# Reshaping a nanobody against an Imm31 family immunity protein

A methionine sits on one strand of this target, and the starting nanobody meets it with both side chains and backbone. The target is an Imm31 family immunity protein from Pseudomonadota, possibly a single domain of it. Every structure and every effect on binding here is computed, not measured.

Target: MEYFERVKILSKDPNLSELDSREGVVIGFSETSASIWCAIYVDGKTWMIQENDLVRLGDKVDPQTIYPPSTA

Starting nanobody: QVQLVESGGGLVQPGGSLRLSCAASGFTFSSYYMYWVRQAPGKGPEWLSHMDRSGRTSKYTDSVKGRFTISRDNAKNTLYLQMNSLKPDDTAVYYCVAGEGLMYSELYWGQGTQVTVSS

Here is the predicted structure of the unmutated complex.
């Protein structure tokens, strides 16, 4: 996984049911002892999702098109 | 309602130091992983550092290792970023970010504080 890659969320975890099959952009990483977690920008929000629940779509977005949600 | 309010930004000369604060409310601060993220003009967000719930474990991106120190005070619901040896390339808006850690969760962002490093 690389910064600004487009990804698809594919997971059987019921906690991800609202996000399953949605597309997002990788904007961050958080490593743990067990796994790599990715910060995924989806429709103006950011979600922490395990790398194993993501499928790379094969392209990247322009970093200048990604803005952190600094307001509600 | 989750609120994160950053402060401590400003104008500083190269080689200088700043300490950023992030005041948190509306959630159990000690149960959250905390992050510092910055966005420089014309660039995407850069994830600088994170700290676990207890403050025992911290991680840094290579560009700030040895210069920046993340810390938290769970009694004061406050996250800190000590920034030393500042460079013009550190000029950015700095954001405090919160997430419930090792689970799928939405991340919450503060409004950001501007840091400008210029001679």
């Amino acid at each position: 996984m690389e910064y600004f890659e487009r990804v698809k969320i594919l997971s059987k975890d019921p906690n991800l049911s609202e996000l399953d099959s949605r597309e997002g952009v990788v904007i961050g990483f958080s490593e743990t002892s067990a796994s790599i977690w990715c910060a995924i920008y989806v429709d103006g929000k950011t979600w922490m999702i395990q790398e194993n629940d993501l499928v790379r779509l094969g392209d990247k977005v322009d970093p200048q098109t990604i803005y952190p949600p600094s307001t509600a | 309602q989750v609120q994160l309010v950053e402060s401590g930004g400003g104008l500083v000369q190269p080689g200088g130091s700043l300490r950023l604060s992030c005041a948190a409310s509306g959630f159990t601060f000690s149960s959250y992983y905390m992050y510092w993220v910055r966005q420089a003009p014309g660039k995407g967000p850069e994830w600088l550092s994170h700290m676990d719930r207890s403050g025992r474990t911290s991680k840094y991106t290579d560009s700030v290792k040895g210069r920046f120190t993340i810390s938290r005070d769970n009694a004061k619901n406050t996250l800190y970023l000590q920034m030393n040896s500042l460079k013009p390339d550190d000029t950015a808006v700095y954001y405090c970010v919160a997430g419930e850690g090792l689970m799928y969760s939405e991340l919450y962002w503060g409004q950001g504080t501007q840091v400008t490093v210029s001679s």

Numbering runs sequentially along each chain, without an antibody scheme. Each variant is made from the parent, the best design so far. The binder's CDR3 initially pairs with the target strand running from T46 to M48, while its framework covers target I27 and P68.

## S to N at position 54, G to H at 101

Q: Does this double variant at least equal the parent?

A: Yes, it roughly matches it in the prediction, and the parent stays. Position 54, in CDR2, makes no steady contact either way. In CDR3, H101 reaches target T32, which glycine did not, and binder L107 gains target A39. Binder L102 loses T32, however, so the changes may cancel.

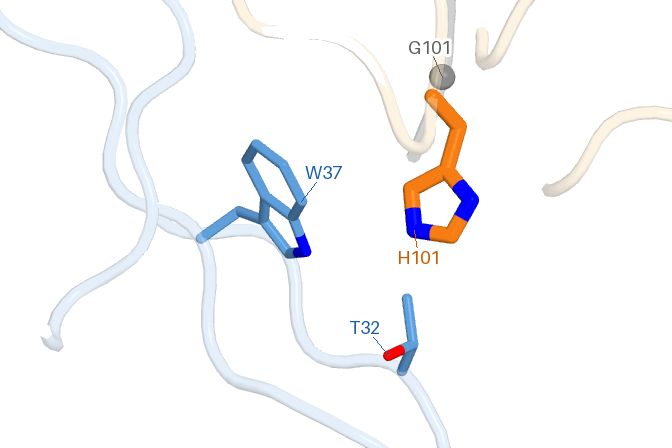
G to H at position 101 near target T32 and W37, with the old residue gray, the new orange and the target blue. Throughout, dashed lines are the polar contacts of just the one model drawn; some don't hold up in repeat predictions, and the text doesn't count them.

## Y to R at position 104, E to I at 106

Q: Would you expect these replacements to destabilise the complex?

A: Yes, the model favors the parent. In CDR3, Y104 lies against target D13, L16, W37 and I49 and hydrogen-bonds to Q50 and D53, while E106 rests on target W47. The variant cannot be placed reliably, and neither replacement can be blamed alone.

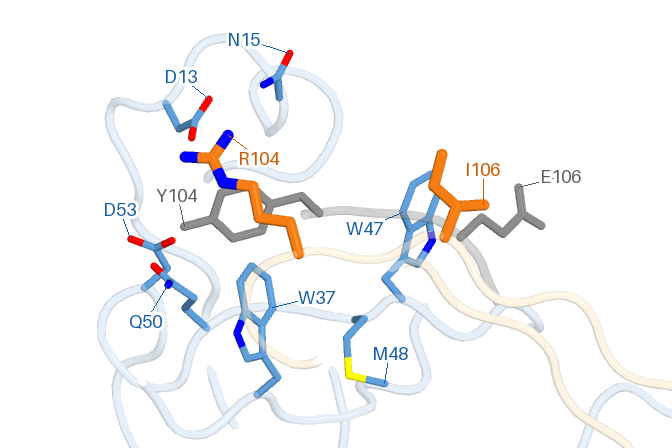
Y to R at 104 and E to I at 106, overlaid on the parent's pose near target D13, W47 and D53.

## L to A at position 107

Q: Which way does this replacement shift affinity?

A: Downward; predicted affinity drops. L107, in CDR3, shares a backbone hydrogen bond with target T46 and lies against T46 and M48. The variant's pose is uncertain, but alanine is probably too short to cover that surface.

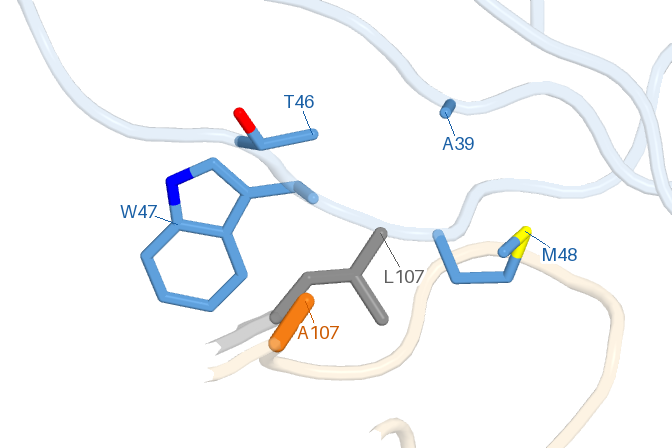
L to A at 107, overlaid on the parent's pose near target T46 and M48.

## S to D at position 105

Q: Is this variant at least as good as the parent?

A: No, it is predicted to fall short, with no dependable pose. S105 pairs its backbone with target M48. Aspartate keeps those backbone atoms, so the larger, charged side chain presumably suits this stretch of CDR3 poorly.

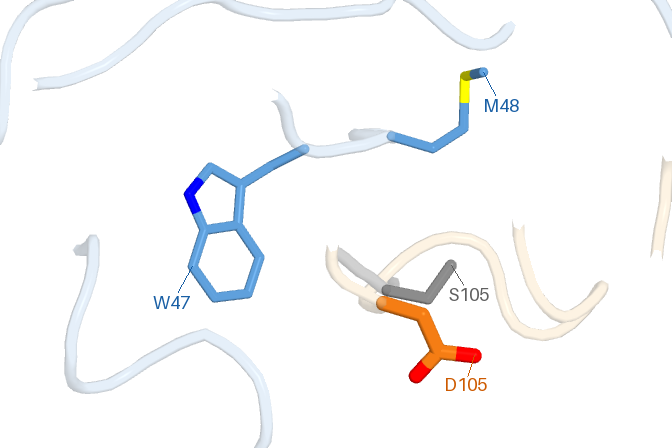
S to D at 105 beside target W47 and M48.

## L to F at position 107

Q: Should this replacement destabilise the complex?

A: Yes, the modelled complex is less stable and its arrangement unclear. Phenylalanine is hydrophobic like leucine, but its rigid ring may fit badly against target T46 and M48. Shape seems to matter here.

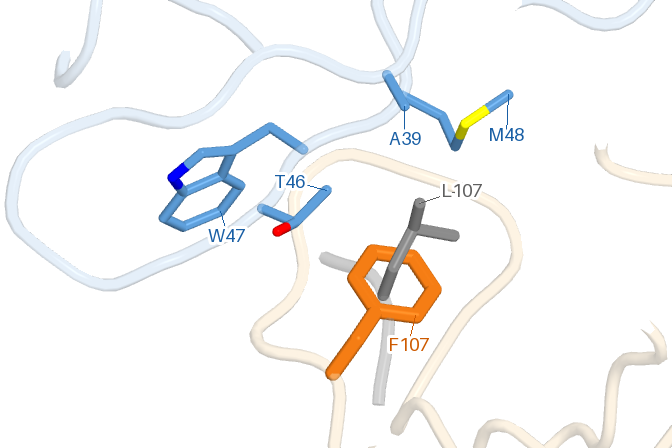
L to F at 107 beside target T46 and M48.

## E to L at position 106

Q: In which direction does affinity move?

A: Down, according to the model. E106 rests against target W47, seemingly a good neighbor for leucine, yet the variant finds no convincing pose. The contacts do not explain the loss.

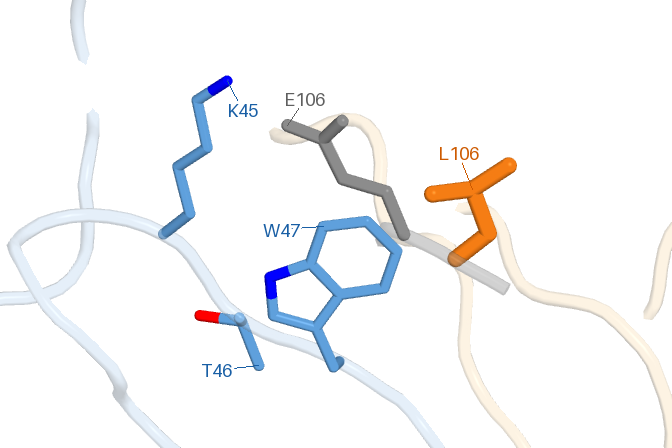
E to L at 106, overlaid on the parent's pose near target K45 and W47.

## Y to D at position 35, Y to F at 104

Q: Does this pair hold the parent's level?

A: No, it falls far short in the prediction and lacks a trustworthy pose. Aspartate removes the CDR1 ring that touches target S30 and M48. Phenylalanine removes the hydroxyl available to target Q50 and D53. Either could contribute.

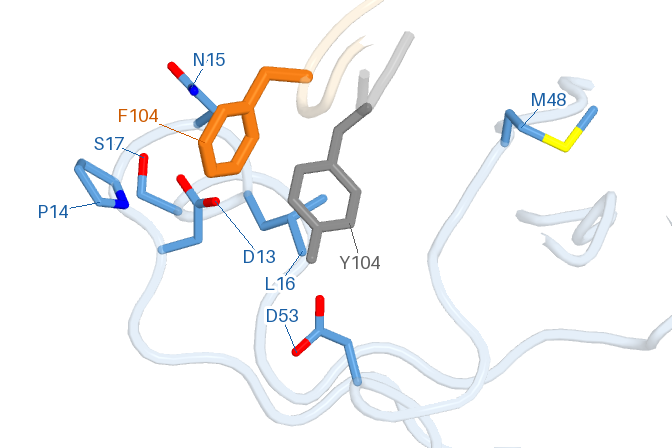
Y to F at 104, overlaid on the parent's pose near target D13, L16 and D53.

## Y to K at position 104

Q: Would you expect this replacement to loosen the complex?

A: Yes, computed stability falls, and the pose is unresolved. Target D13 and D53 might seem to invite a positive charge, but a long, flexible lysine may be unable to reproduce tyrosine's well-placed hydrogen bonds.

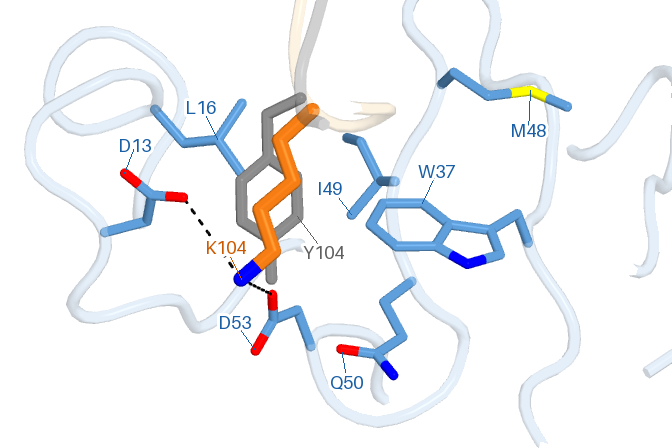
Y to K at 104 near target D13, Q50 and D53.

## H to F at position 50

Q: Where does this replacement take affinity?

A: Downward, in the model. H50, in CDR2, only grazes target S30 and E31. No reliable pose emerges, but a ring unable to hydrogen-bond plausibly suits these polar neighbors less.

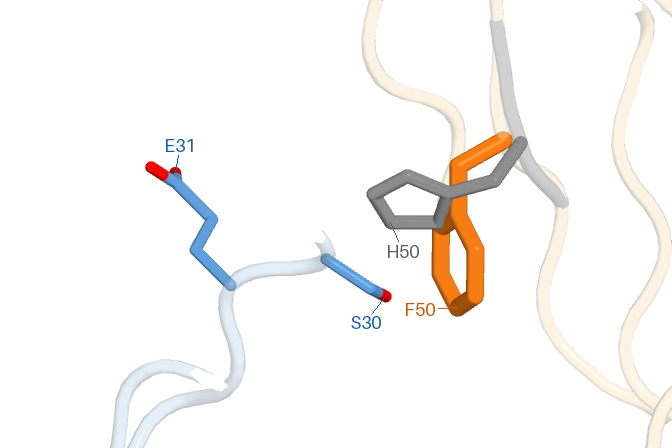
H to F at 50, overlaid on the parent's pose near target S30 and E31.

## M to K at position 103

Q: Does this variant clear the bar set by the parent?

A: Yes, it is predicted to roughly match it, so the parent stays. Both CDR3 side chains merely brush target W37 and M48, which may explain the tolerance. Binder Y104 loses its contacts with target W37 and Q50 at no evident cost.

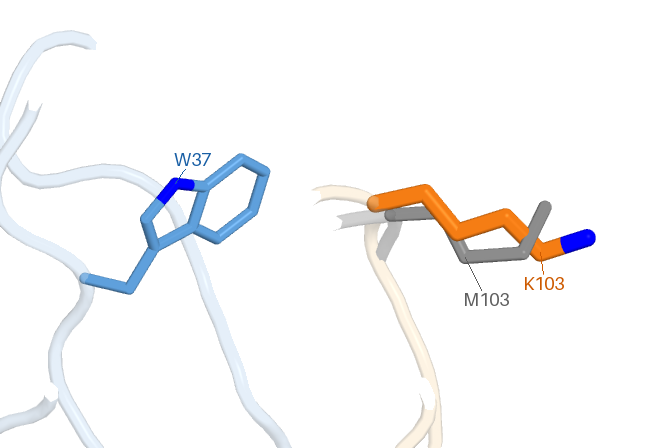
M to K at 103 near target W37.

## H to E at position 50

Q: Would you expect this replacement to destabilise the complex?

A: No, the complex is predicted to be greatly stabilised, and this becomes the parent. Where histidine hardly engaged, glutamate sits against target S30 and hydrogen-bonds to it. A carboxylate is a good acceptor for serine, which likely helps.

Binder P45, L107 and W109 also gain contact with target F4, A39 and I27 respectively, while binder Y104 loses its hydrogen bond to target Q50.

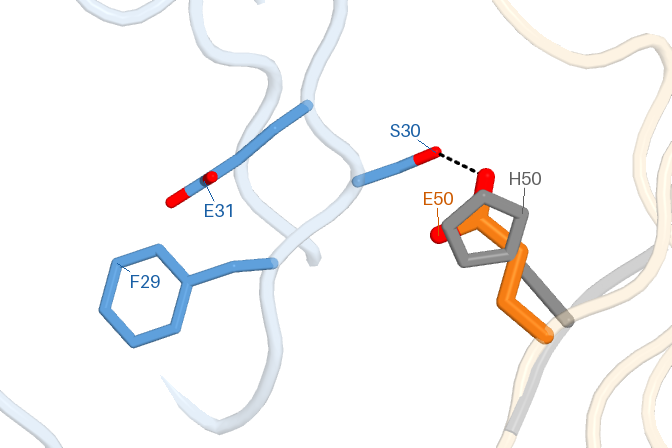
H to E at 50 beside target F29, S30 and E31.

## Y to T at position 33

Q: Which way does affinity go?

A: Downward; expected affinity drops. Y33, in CDR1, just skims target S30, and threonine makes no lasting contact. So slight a contact hardly explains the loss, though the ring might support neighboring binder residues.

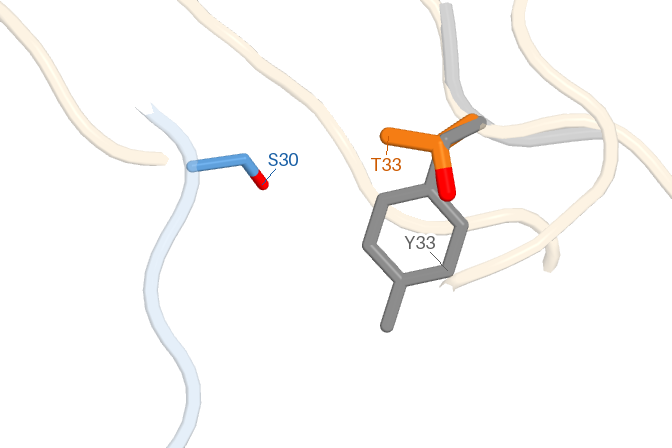
Y to T at 33 near target S30.

## Y to W at position 35, S to A at 58

Q: Is this double variant at least as good as the parent?

A: Yes, it is predicted to surpass it, and both replacements carry forward. W35 lies against target M48 as tyrosine did, and its broader ring may cover the methionine better. Position 58, in CDR2, has no steady contact before or after. Binder E50 and L107 lose packing against target S30 and A39 respectively. Neither replacement is tested alone, so credit remains unassigned.

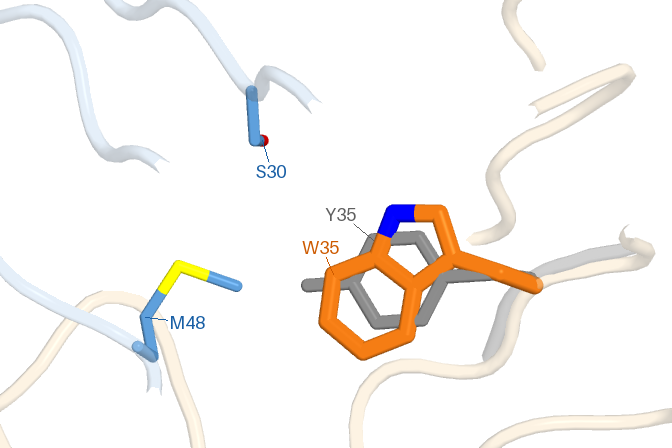
Y to W at 35 near target S30 and M48.

## S to L at position 105

Q: Should this replacement weaken the complex?

A: Yes, the predicted destabilisation is large. The backbone bond to target M48 survives, binder Y104 regains its hydrogen bond to target Q50, and binder E106 reaches target K45. These contacts do not explain the drop, but together with the aspartate result, it suggests this position needs a small residue.

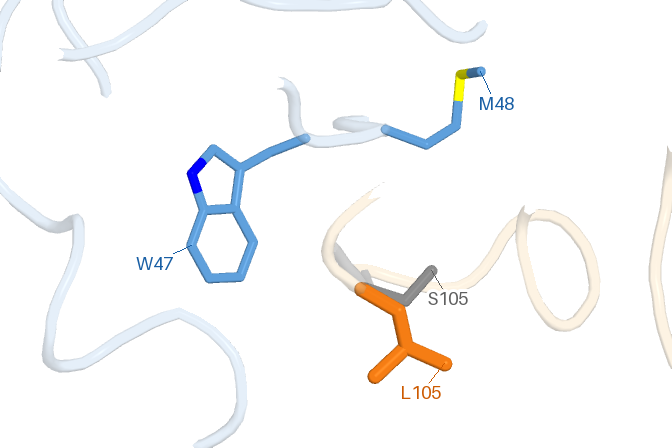
S to L at 105 beside target W47 and M48.

## L to P at position 102

Q: In which direction does this shift affinity?

A: Neither; predicted affinity is about unchanged, and the parent stays. In CDR3, proline keeps leucine's contact with target W37, adds a backbone hydrogen bond to it and touches target T32. The extra contacts bring no clear gain.

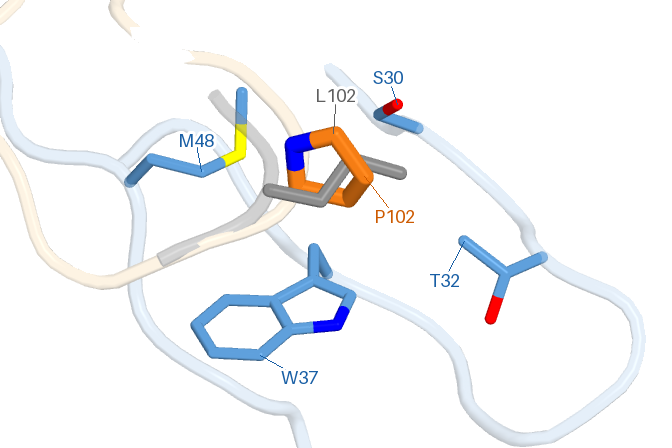
L to P at 102 near target T32 and W37.

## L to H at position 107

Q: Does this variant measure up to the parent?

A: No, the prediction puts it far below, without a settled pose. Histidine brings a polar ring to where leucine meets target T46 and M48. Along with alanine and phenylalanine, it suggests that both leucine's shape and its hydrophobicity matter.

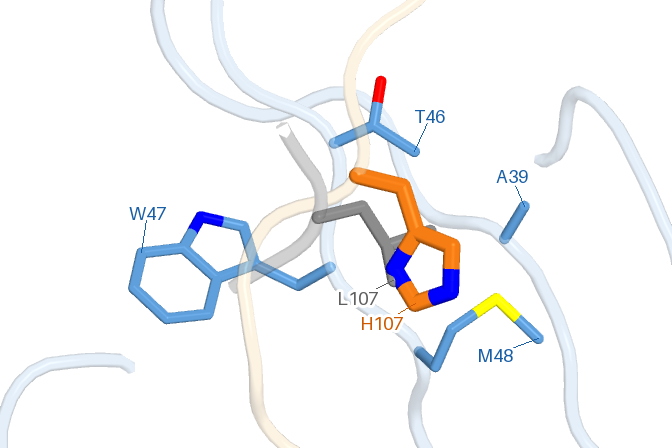
L to H at 107, near target A39, T46 and M48.

## Y to N at position 104

Q: Would you expect this replacement to destabilise the complex?

A: No, the modelled complex is stabilised, and the replacement is kept. In this parent, Y104 touches only target L16. Asparagine retains that contact and hydrogen-bonds to target D13, D53 and the backbone of Q50, while its own backbone bonds to target N15. A short, neutral amide may fit this polar cluster better than a ring or a long, charged chain.

Binder W109 also gains packing against target T46, while binder W47 loses its hydrogen bond to the backbone of target I27.

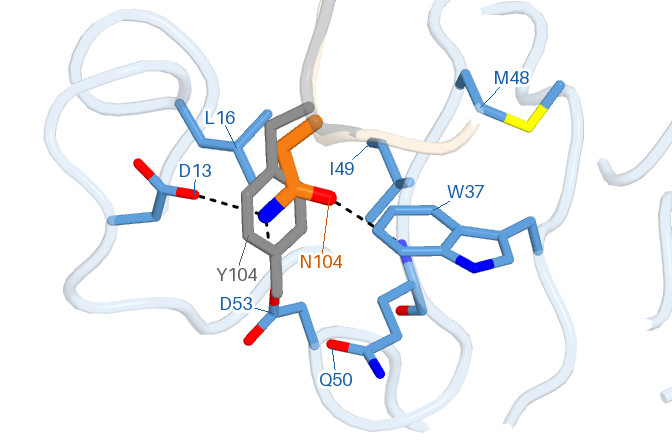
Y to N at 104 among target D13, L16, Q50 and D53.

## The resulting design

The best design carries W35, E50, A58 and N104. It is predicted to bind far better than the start, with a confidently modelled interface.

Final sequence: QVQLVESGGGLVQPGGSLRLSCAASGFTFSSYYMWWVRQAPGKGPEWLSEMDRSGRTAKYTDSVKGRFTISRDNAKNTLYLQMNSLKPDDTAVYYCVAGEGLMNSELYWGQGTQVTVSS

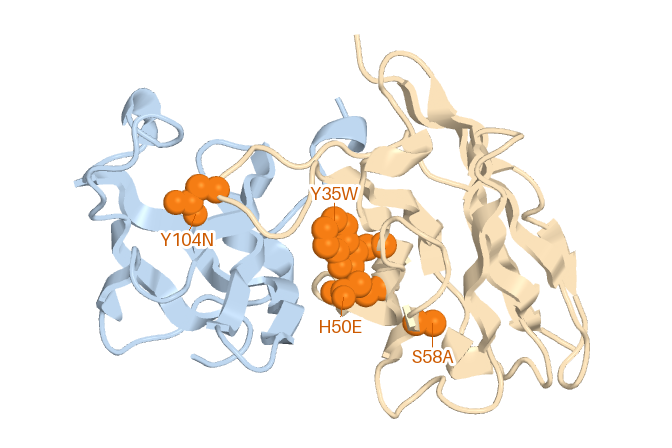
The final complex, with the target pale blue, the binder pale orange and the changed side chains as orange spheres.

## What this target wants

The predictions favor a CDR3 paired with the target's strand through binder 105 and 107, with a small serine at 105, glutamate at 106 and leucine at 107. Target M48 also takes an aromatic partner at binder 35.

At the polar patches, they favor glutamate at binder 50 for target S30, and asparagine at binder 104 for target D13 and D53. Binder framework residues Q39, W47, Y95 and W109, never varied here, hold the surface around target I27 and P68.

Binder 102 and 103 tolerate the changes tried. The predictions argue against lysine at 104, larger side chains at 105, leucine at 106, alanine or rings at 107, phenylalanine at 50 and threonine at 33.